The target is the THAP4-like heme-binding beta-barrel domain-containing protein from Lampyrinae, possibly a single domain of it.

Target sequence: MAELTAKQILEPLEWLIGKWKSITAKGHYPTIPSFNYREEMEFQFNSFQPILNYSAKTWNALDGKPMHYERGFLRINPATCNAAFMVSHNRGLVSLEVGTVGSNRLQLSSVCVASMPFVKQPNAVGISRSYVLCPETEKLKVVVCLATTNTPLTEHLNVEYQRDPTELSDKKCV

Starting nanobody binder, numbered sequentially along the chain: QVQLQESGGGLVQAGGSLRLSCAASGSISRASKVGWYRQAPGKQREFVAISVGKLTKYAGSVKGRFTISRDNAKNTVYLQMNSLEPEDTAVYYCNVVKFGTDYWGQGTQVTVSA

Modelled complex:
Amino acid sequence: MAELTAKQILEPLEWLIGKWKSITAKGHYPTIPSFNYREEMEFQFNSFQPILNYSAKTWNALDGKPMHYERGFLRINPATCNAAFMVSHNRGLVSLEVGTVGSNRLQLSSVCVASMPFVKQPNAVGISRSYVLCPETEKLKVVVCLATTNTPLTEHLNVEYQRDPTELSDKKCV
Amino acid sequence: QVQLQESGGGLVQAGGSLRLSCAASGSISRASKVGWYRQAPGKQREFVAISVGKLTKYAGSVKGRFTISRDNAKNTVYLQMNSLEPEDTAVYYCNVVKFGTDYWGQGTQVTVSA
């Protein structure tokens, strides 16, 4: 019985692979002041594993100081296009999220969210993420919604990305 | 797995134009990096043009004269070459990078006569 390669398994997510640099990145939530930030995000295929490595780093838009960091792993069942995403956040939040991959889109909702001890209340209890690539502009829109013990699932982050120009490299010799 | 076949090369007088095509047997997505390289006799293969998504980069010697483009629906990469000079004489190779793997064509000869 022939088995799918890692590349064949990940093919429905190929549009998401690479480095992404925010054009606009805004945070808001009913319980905090609105803010602007900058983000670099990456989904990386690494050779023989049918998993994408995820990372995202953010900086304050005004002073450029580092803010947040996320790392995770994204998987897909290529027969169903069901996706699973596990993410850890440096502010003490972890999530297991599930959803579906479509043409130039990925929708995820949490099935489990946990907080580290010593984090500021209120705790996060739910997350959803929407990734949509516009094929004409090649811009990626991401919306993250958050629920806490005090607030229902509500939009929190709204980000538009372009591909990071550092992805261009030339080969001088083969 | 991707197989690449270049076409459109030939003999042309200086100042002329050619369009190279590179047909791919497998799917080329917007995430695939595509490029053109060339090798003149006795020289190393050199970069001509690359593209990923809407981003492009050209070698300084061809900027303004050459244009890389692609038609993902047809799995084809193009190089439009205008204002050709004898120094552009070379074998031109198509390159596609998909999931970090390089795929190369067999090359097509371009000869620019004075």

All structures and binding effects described here are predictions; none were measured.

## Lys57Trp in CDR2

The binder substitution Lys57Trp gives a large predicted loss against the starting design. Lys57 lies against target Leu168 and forms a salt bridge with target Asp170, whereas the mutant has no reliable binding pose. Lost charge and added bulk could both contribute.

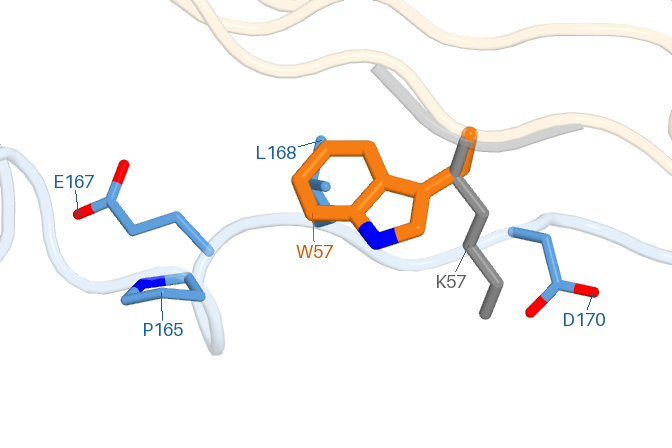
Lys57Trp overlaid on the earlier pose near target Glu167, Leu168 and Asp170, with the old side chain gray, the new one orange and target residues blue. In every panel, a dashed line is a polar contact in that particular model; only those that persist from model to model count as bonds in the text.

## Phe99Arg in CDR3

Phe99Arg underperforms the starting design by a wide margin in silico. Binder Phe99 nestles among target Lys7, Leu10, Glu14, Ile17 and Phe45; with arginine, the complex cannot be modelled with confidence. A charged group probably suits this partly hydrophobic patch poorly.

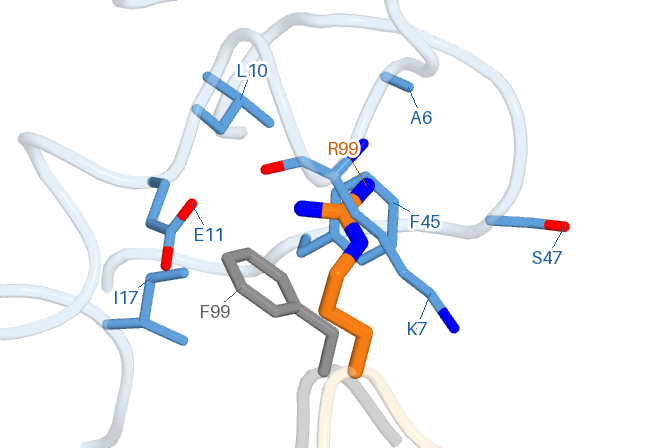
Phe99Arg overlaid on the earlier pose near target Lys7, Leu10, Ile17 and Phe45.

## Arg30Tyr in CDR1

Arg30Tyr brings a predicted loss, so the starting design stays. Binder Arg30 rests against target Pro135, hydrogen-bonds to its backbone and forms a salt bridge with target Glu138. The mutant has no dependable pose, perhaps because a rigid ring fits less easily than a flexible chain.

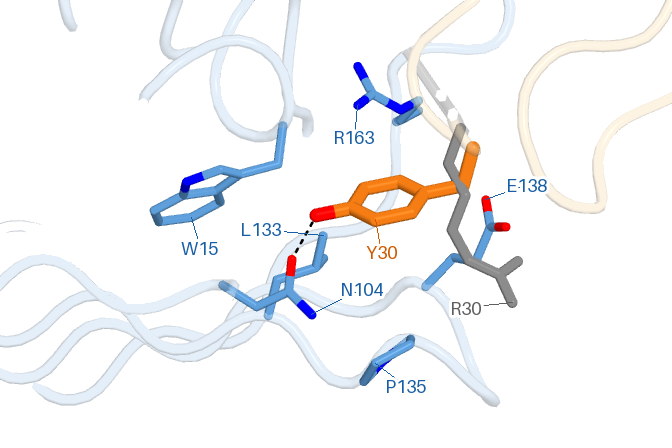
Arg30Tyr near target Leu133, Pro135 and Glu138.

## Val97Ile in CDR3

Val97Ile yields a predicted gain and becomes the best design so far. Binder Val97 has no consistent contact, but isoleucine, one carbon larger, reaches target Lys172. Binder Lys33 also meets target Glu167, and binder Leu55 meets target Pro165, so the benefit may partly reflect a resettled interface.

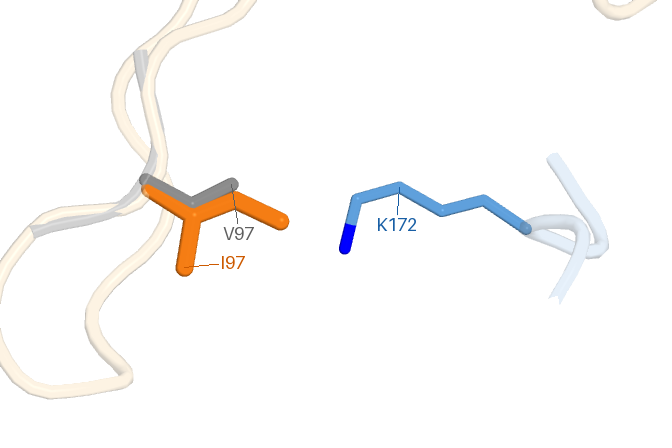
Val97Ile beside target Lys172.

## Lys54Thr in CDR2

Added to Val97Ile, Lys54Thr outperforms the best design so far in silico and is kept. Binder Lys54 hydrogen-bonds to the backbone of target Glu136 and touches target Thr137 and Glu138; threonine retains only the Glu138 contact. Meanwhile, binder Lys33 gains a salt bridge with target Glu167, which may outweigh what the shorter side chain gives up.

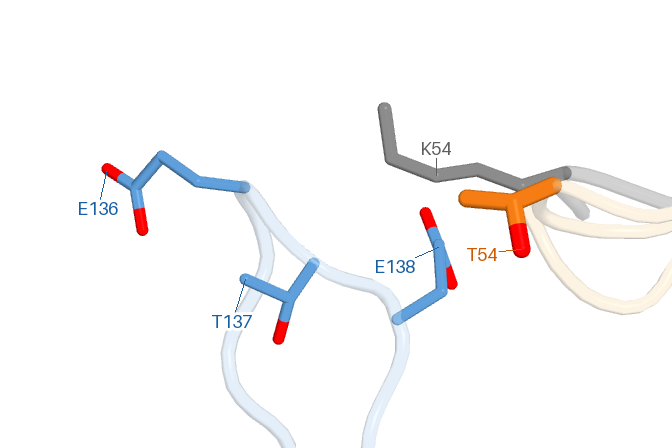
Lys54Thr beside target Glu136, Thr137 and Glu138.

## Thr56Leu in CDR2

Thr56Leu shows a predicted loss against the Val97Ile/Lys54Thr design and is dropped. Both side chains only graze target Leu168. Binder Arg45 gains contact with target Val174 while binder Val52 loses target Arg163, but these shifts do not clearly explain the result.

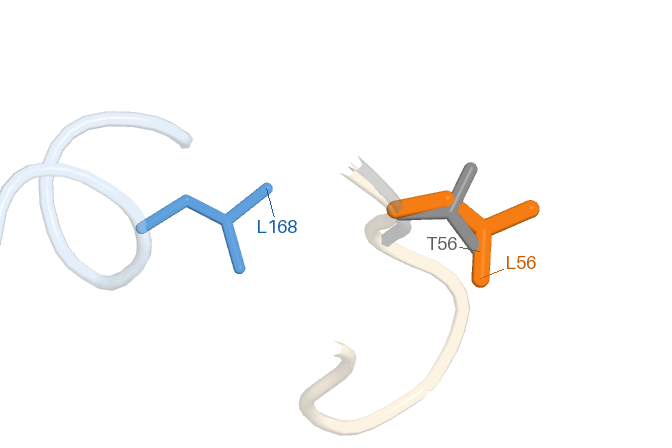
Thr56Leu beside target Leu168.

## Arg30Tyr on the double mutant

Tried on Val97Ile/Lys54Thr, Arg30Tyr produces a large predicted loss. Here binder Arg30 lies along target Leu133, Pro135 and Glu138, with its hydrogen bond and salt bridge intact, while tyrosine merely brushes Glu138. Binder Asp102 picks up target Lys171, but binder Val52 loses target Arg163. The ring seems unable to settle into the space arginine uses.

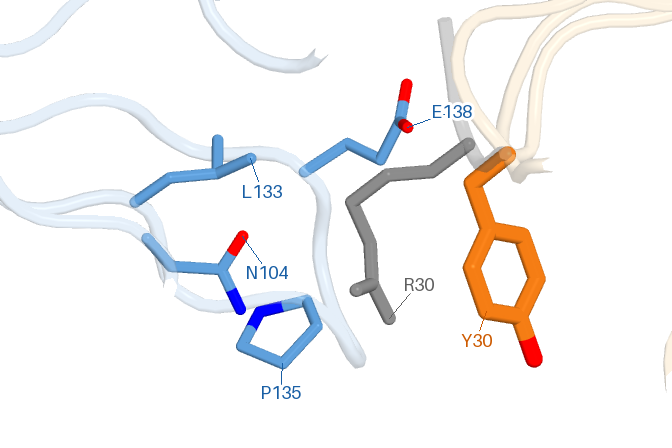
Arg30Tyr in the double mutant, near target Leu133, Pro135 and Glu138.

## Phe99Tyr in CDR3

The Phe99Tyr mutant badly underperforms the best design so far in silico. Binder Phe99 occupies its usual patch, now also touching target Glu11, yet adding just a hydroxyl leaves no credible pose. Together with the arginine result, this suggests a snug site around target Leu10, Ile17 and Phe45 that disfavors longer, polar-tipped side chains.

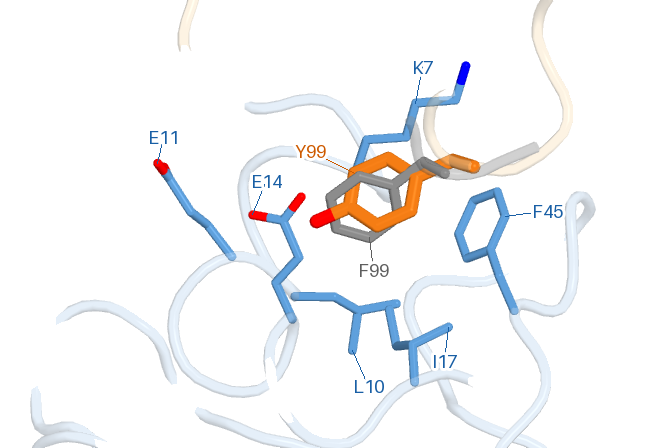
Phe99Tyr among target Lys7, Leu10, Glu14, Ile17 and Phe45.

## Ser29Asn in CDR1

With Ser29Asn the outcome is a predicted loss, and serine stays. Either residue touches target Glu14 and hydrogen-bonds to it. However, neighboring binder Arg30 loses its hydrogen bond to the backbone of target Pro135, hinting that the larger asparagine nudges the loop.

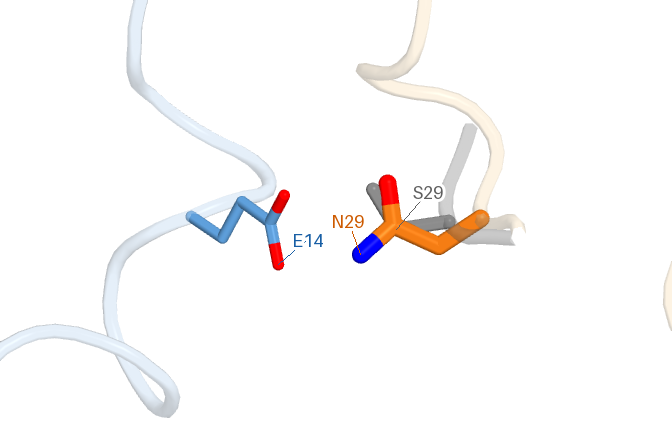
Ser29Asn beside target Glu14.

## Val52Leu in CDR2

A predicted gain follows from Val52Leu, making Val97Ile/Lys54Thr/Val52Leu the best design so far. Binder Val52 contacts target Arg163 and Leu168, while leucine contacts Arg163 and Glu167. Its longer reach may better cover the hydrocarbon portions of these charged side chains, even though binder Tyr37 loses touch with target Lys171.

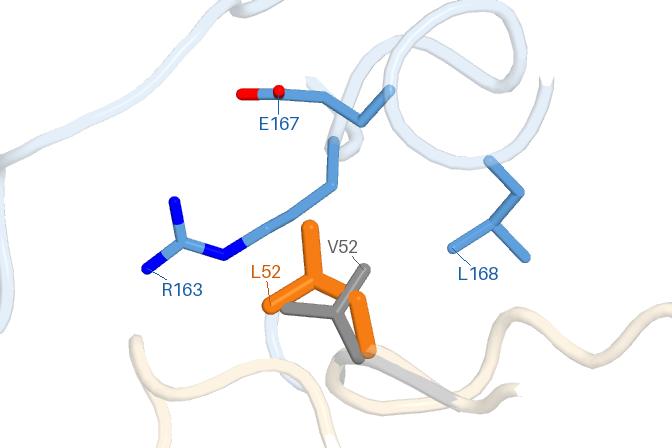
Val52Leu near target Arg163, Glu167 and Leu168.

## Leu52Asn in CDR2

Leu52Asn falls far behind the triple mutant in silico. Where binder Leu52 sits against target Arg163 and Glu167, the similarly sized asparagine gives no trustworthy pose. Since valine and leucine are both accommodated, this position appears to need a nonpolar side chain despite its charged neighbors.

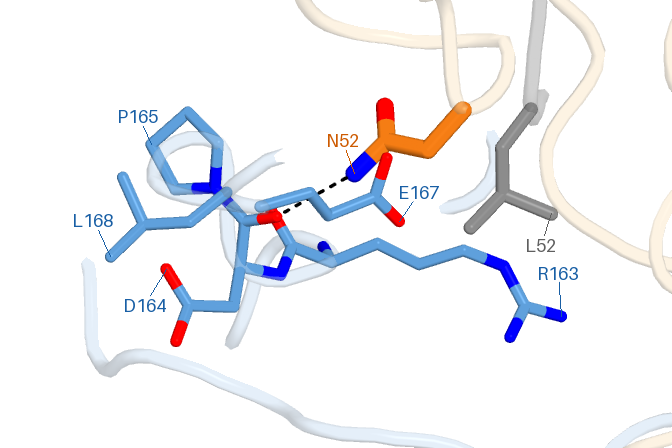
Leu52Asn near target Arg163, Glu167 and Leu168.

## Arg30Ser in CDR1

Arg30Ser leaves predicted binding about unchanged, and arginine is retained. Binder Arg30's contacts with target Trp15, Leu133, Pro135 and Glu138 give way to a hydrogen bond from the binder backbone to target Arg163, and binder Ser29 stops packing against target Glu14. The salt bridge thus looks dispensable, so tyrosine's trouble is more likely its shape than its lack of charge.

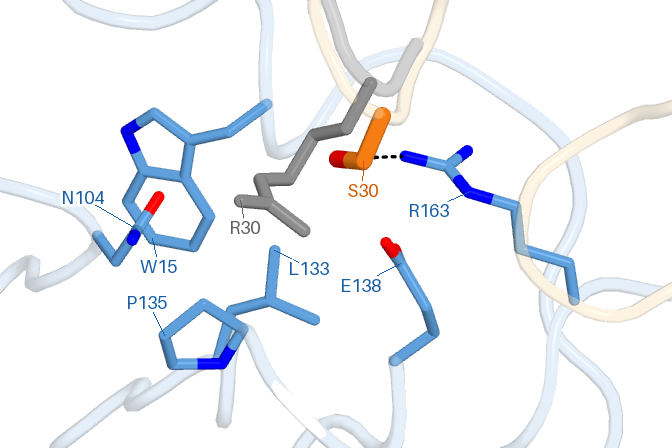
Arg30Ser near target Trp15, Leu133, Pro135, Glu138 and Arg163.

## Leu55Phe in CDR2

For Leu55Phe, the predicted loss is large, and leucine stays. Binder Leu55 fits against target Arg163, Pro165 and Leu168, but the mutant cannot be placed with confidence. Both residues are hydrophobic, which points to the ring's size or flatness as the problem.

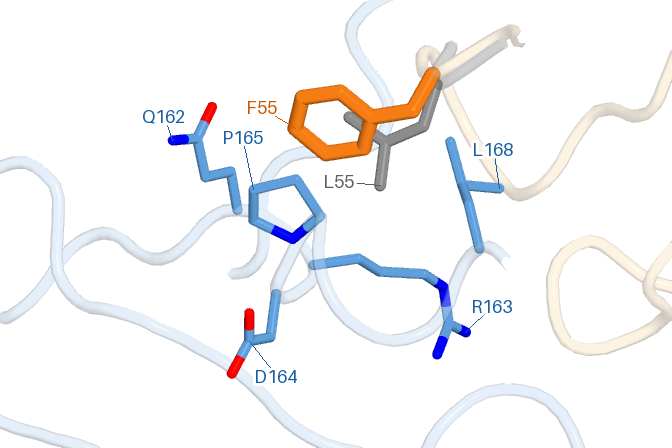
Leu55Phe near target Arg163, Pro165 and Leu168.

## Ser32Leu in CDR1

Ser32Leu underperforms the best design so far in silico and is set aside. Binder Ser32 scarcely reaches target Glu14; leucine presses against it, while binder Ser29 loses its own packing there. The new contact may simply displace an old one and put a nonpolar group beside a carboxylate.

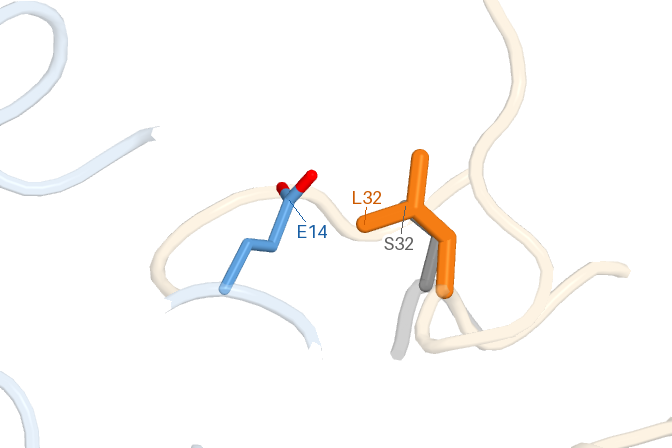
Ser32Leu beside target Glu14.

## Gly53Val in CDR2

Gly53Val results in a large predicted loss and is not kept. Binder Gly53 makes only glancing contact with target Glu138, and the mutant has no convincing pose. Valine may crowd the site or prevent a backbone turn that glycine allows, though the contacts cannot settle this.

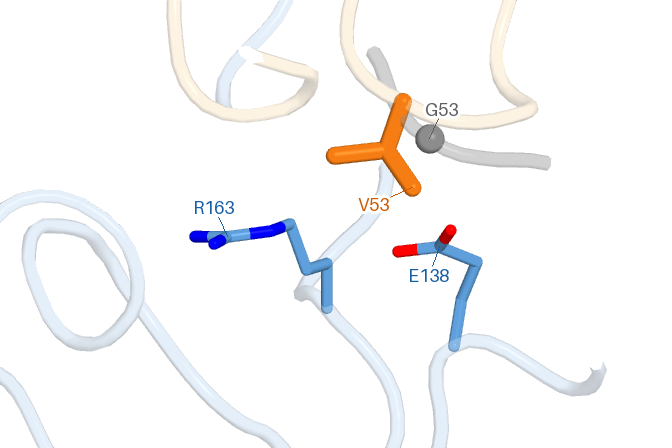
Gly53Val near target Glu138 and Arg163.

## What this target wants from a binder

The best design overall is Val52Leu/Lys54Thr/Val97Ile, with a large predicted gain over the start and a moderately confident modelled interface.

Final sequence: QVQLQESGGGLVQAGGSLRLSCAASGSISRASKVGWYRQAPGKQREFVAISLGTLTKYAGSVKGRFTISRDNAKNTVYLQMNSLEPEDTAVYYCNVIKFGTDYWGQGTQVTVSA

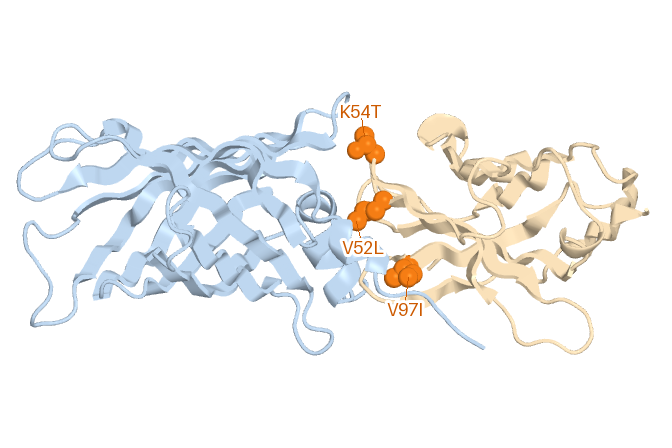
The final complex, with the target pale blue, the binder pale orange and the side chains that differ from the start as orange spheres.

The predictions favor an interface carried by nonpolar binder residues of the right shape: Phe99 against target Leu10, Ile17 and Phe45, and Leu52 and Leu55 against the target stretch from Arg163 to Leu168. They also favor compact threonine at binder position 54 and isoleucine at 97, although Ile97's direct contact does not persist in the final model.

Around target Glu14, small serines at binder positions 29 and 32 are preferred, while position 30 accepts arginine or serine. Binder Lys57 fares better than tryptophan, but ends up near the like-charged target Lys171 without its original salt bridge. The final salt bridges from binder Lys33 to target Glu167 and binder Asp102 to target Lys172 remain untested by substitution.

In the binder, the predictions argue against aromatic rings at 30, 55 and 57, polar groups at 52 and 99, and added bulk at 29, 32, 53 and 56.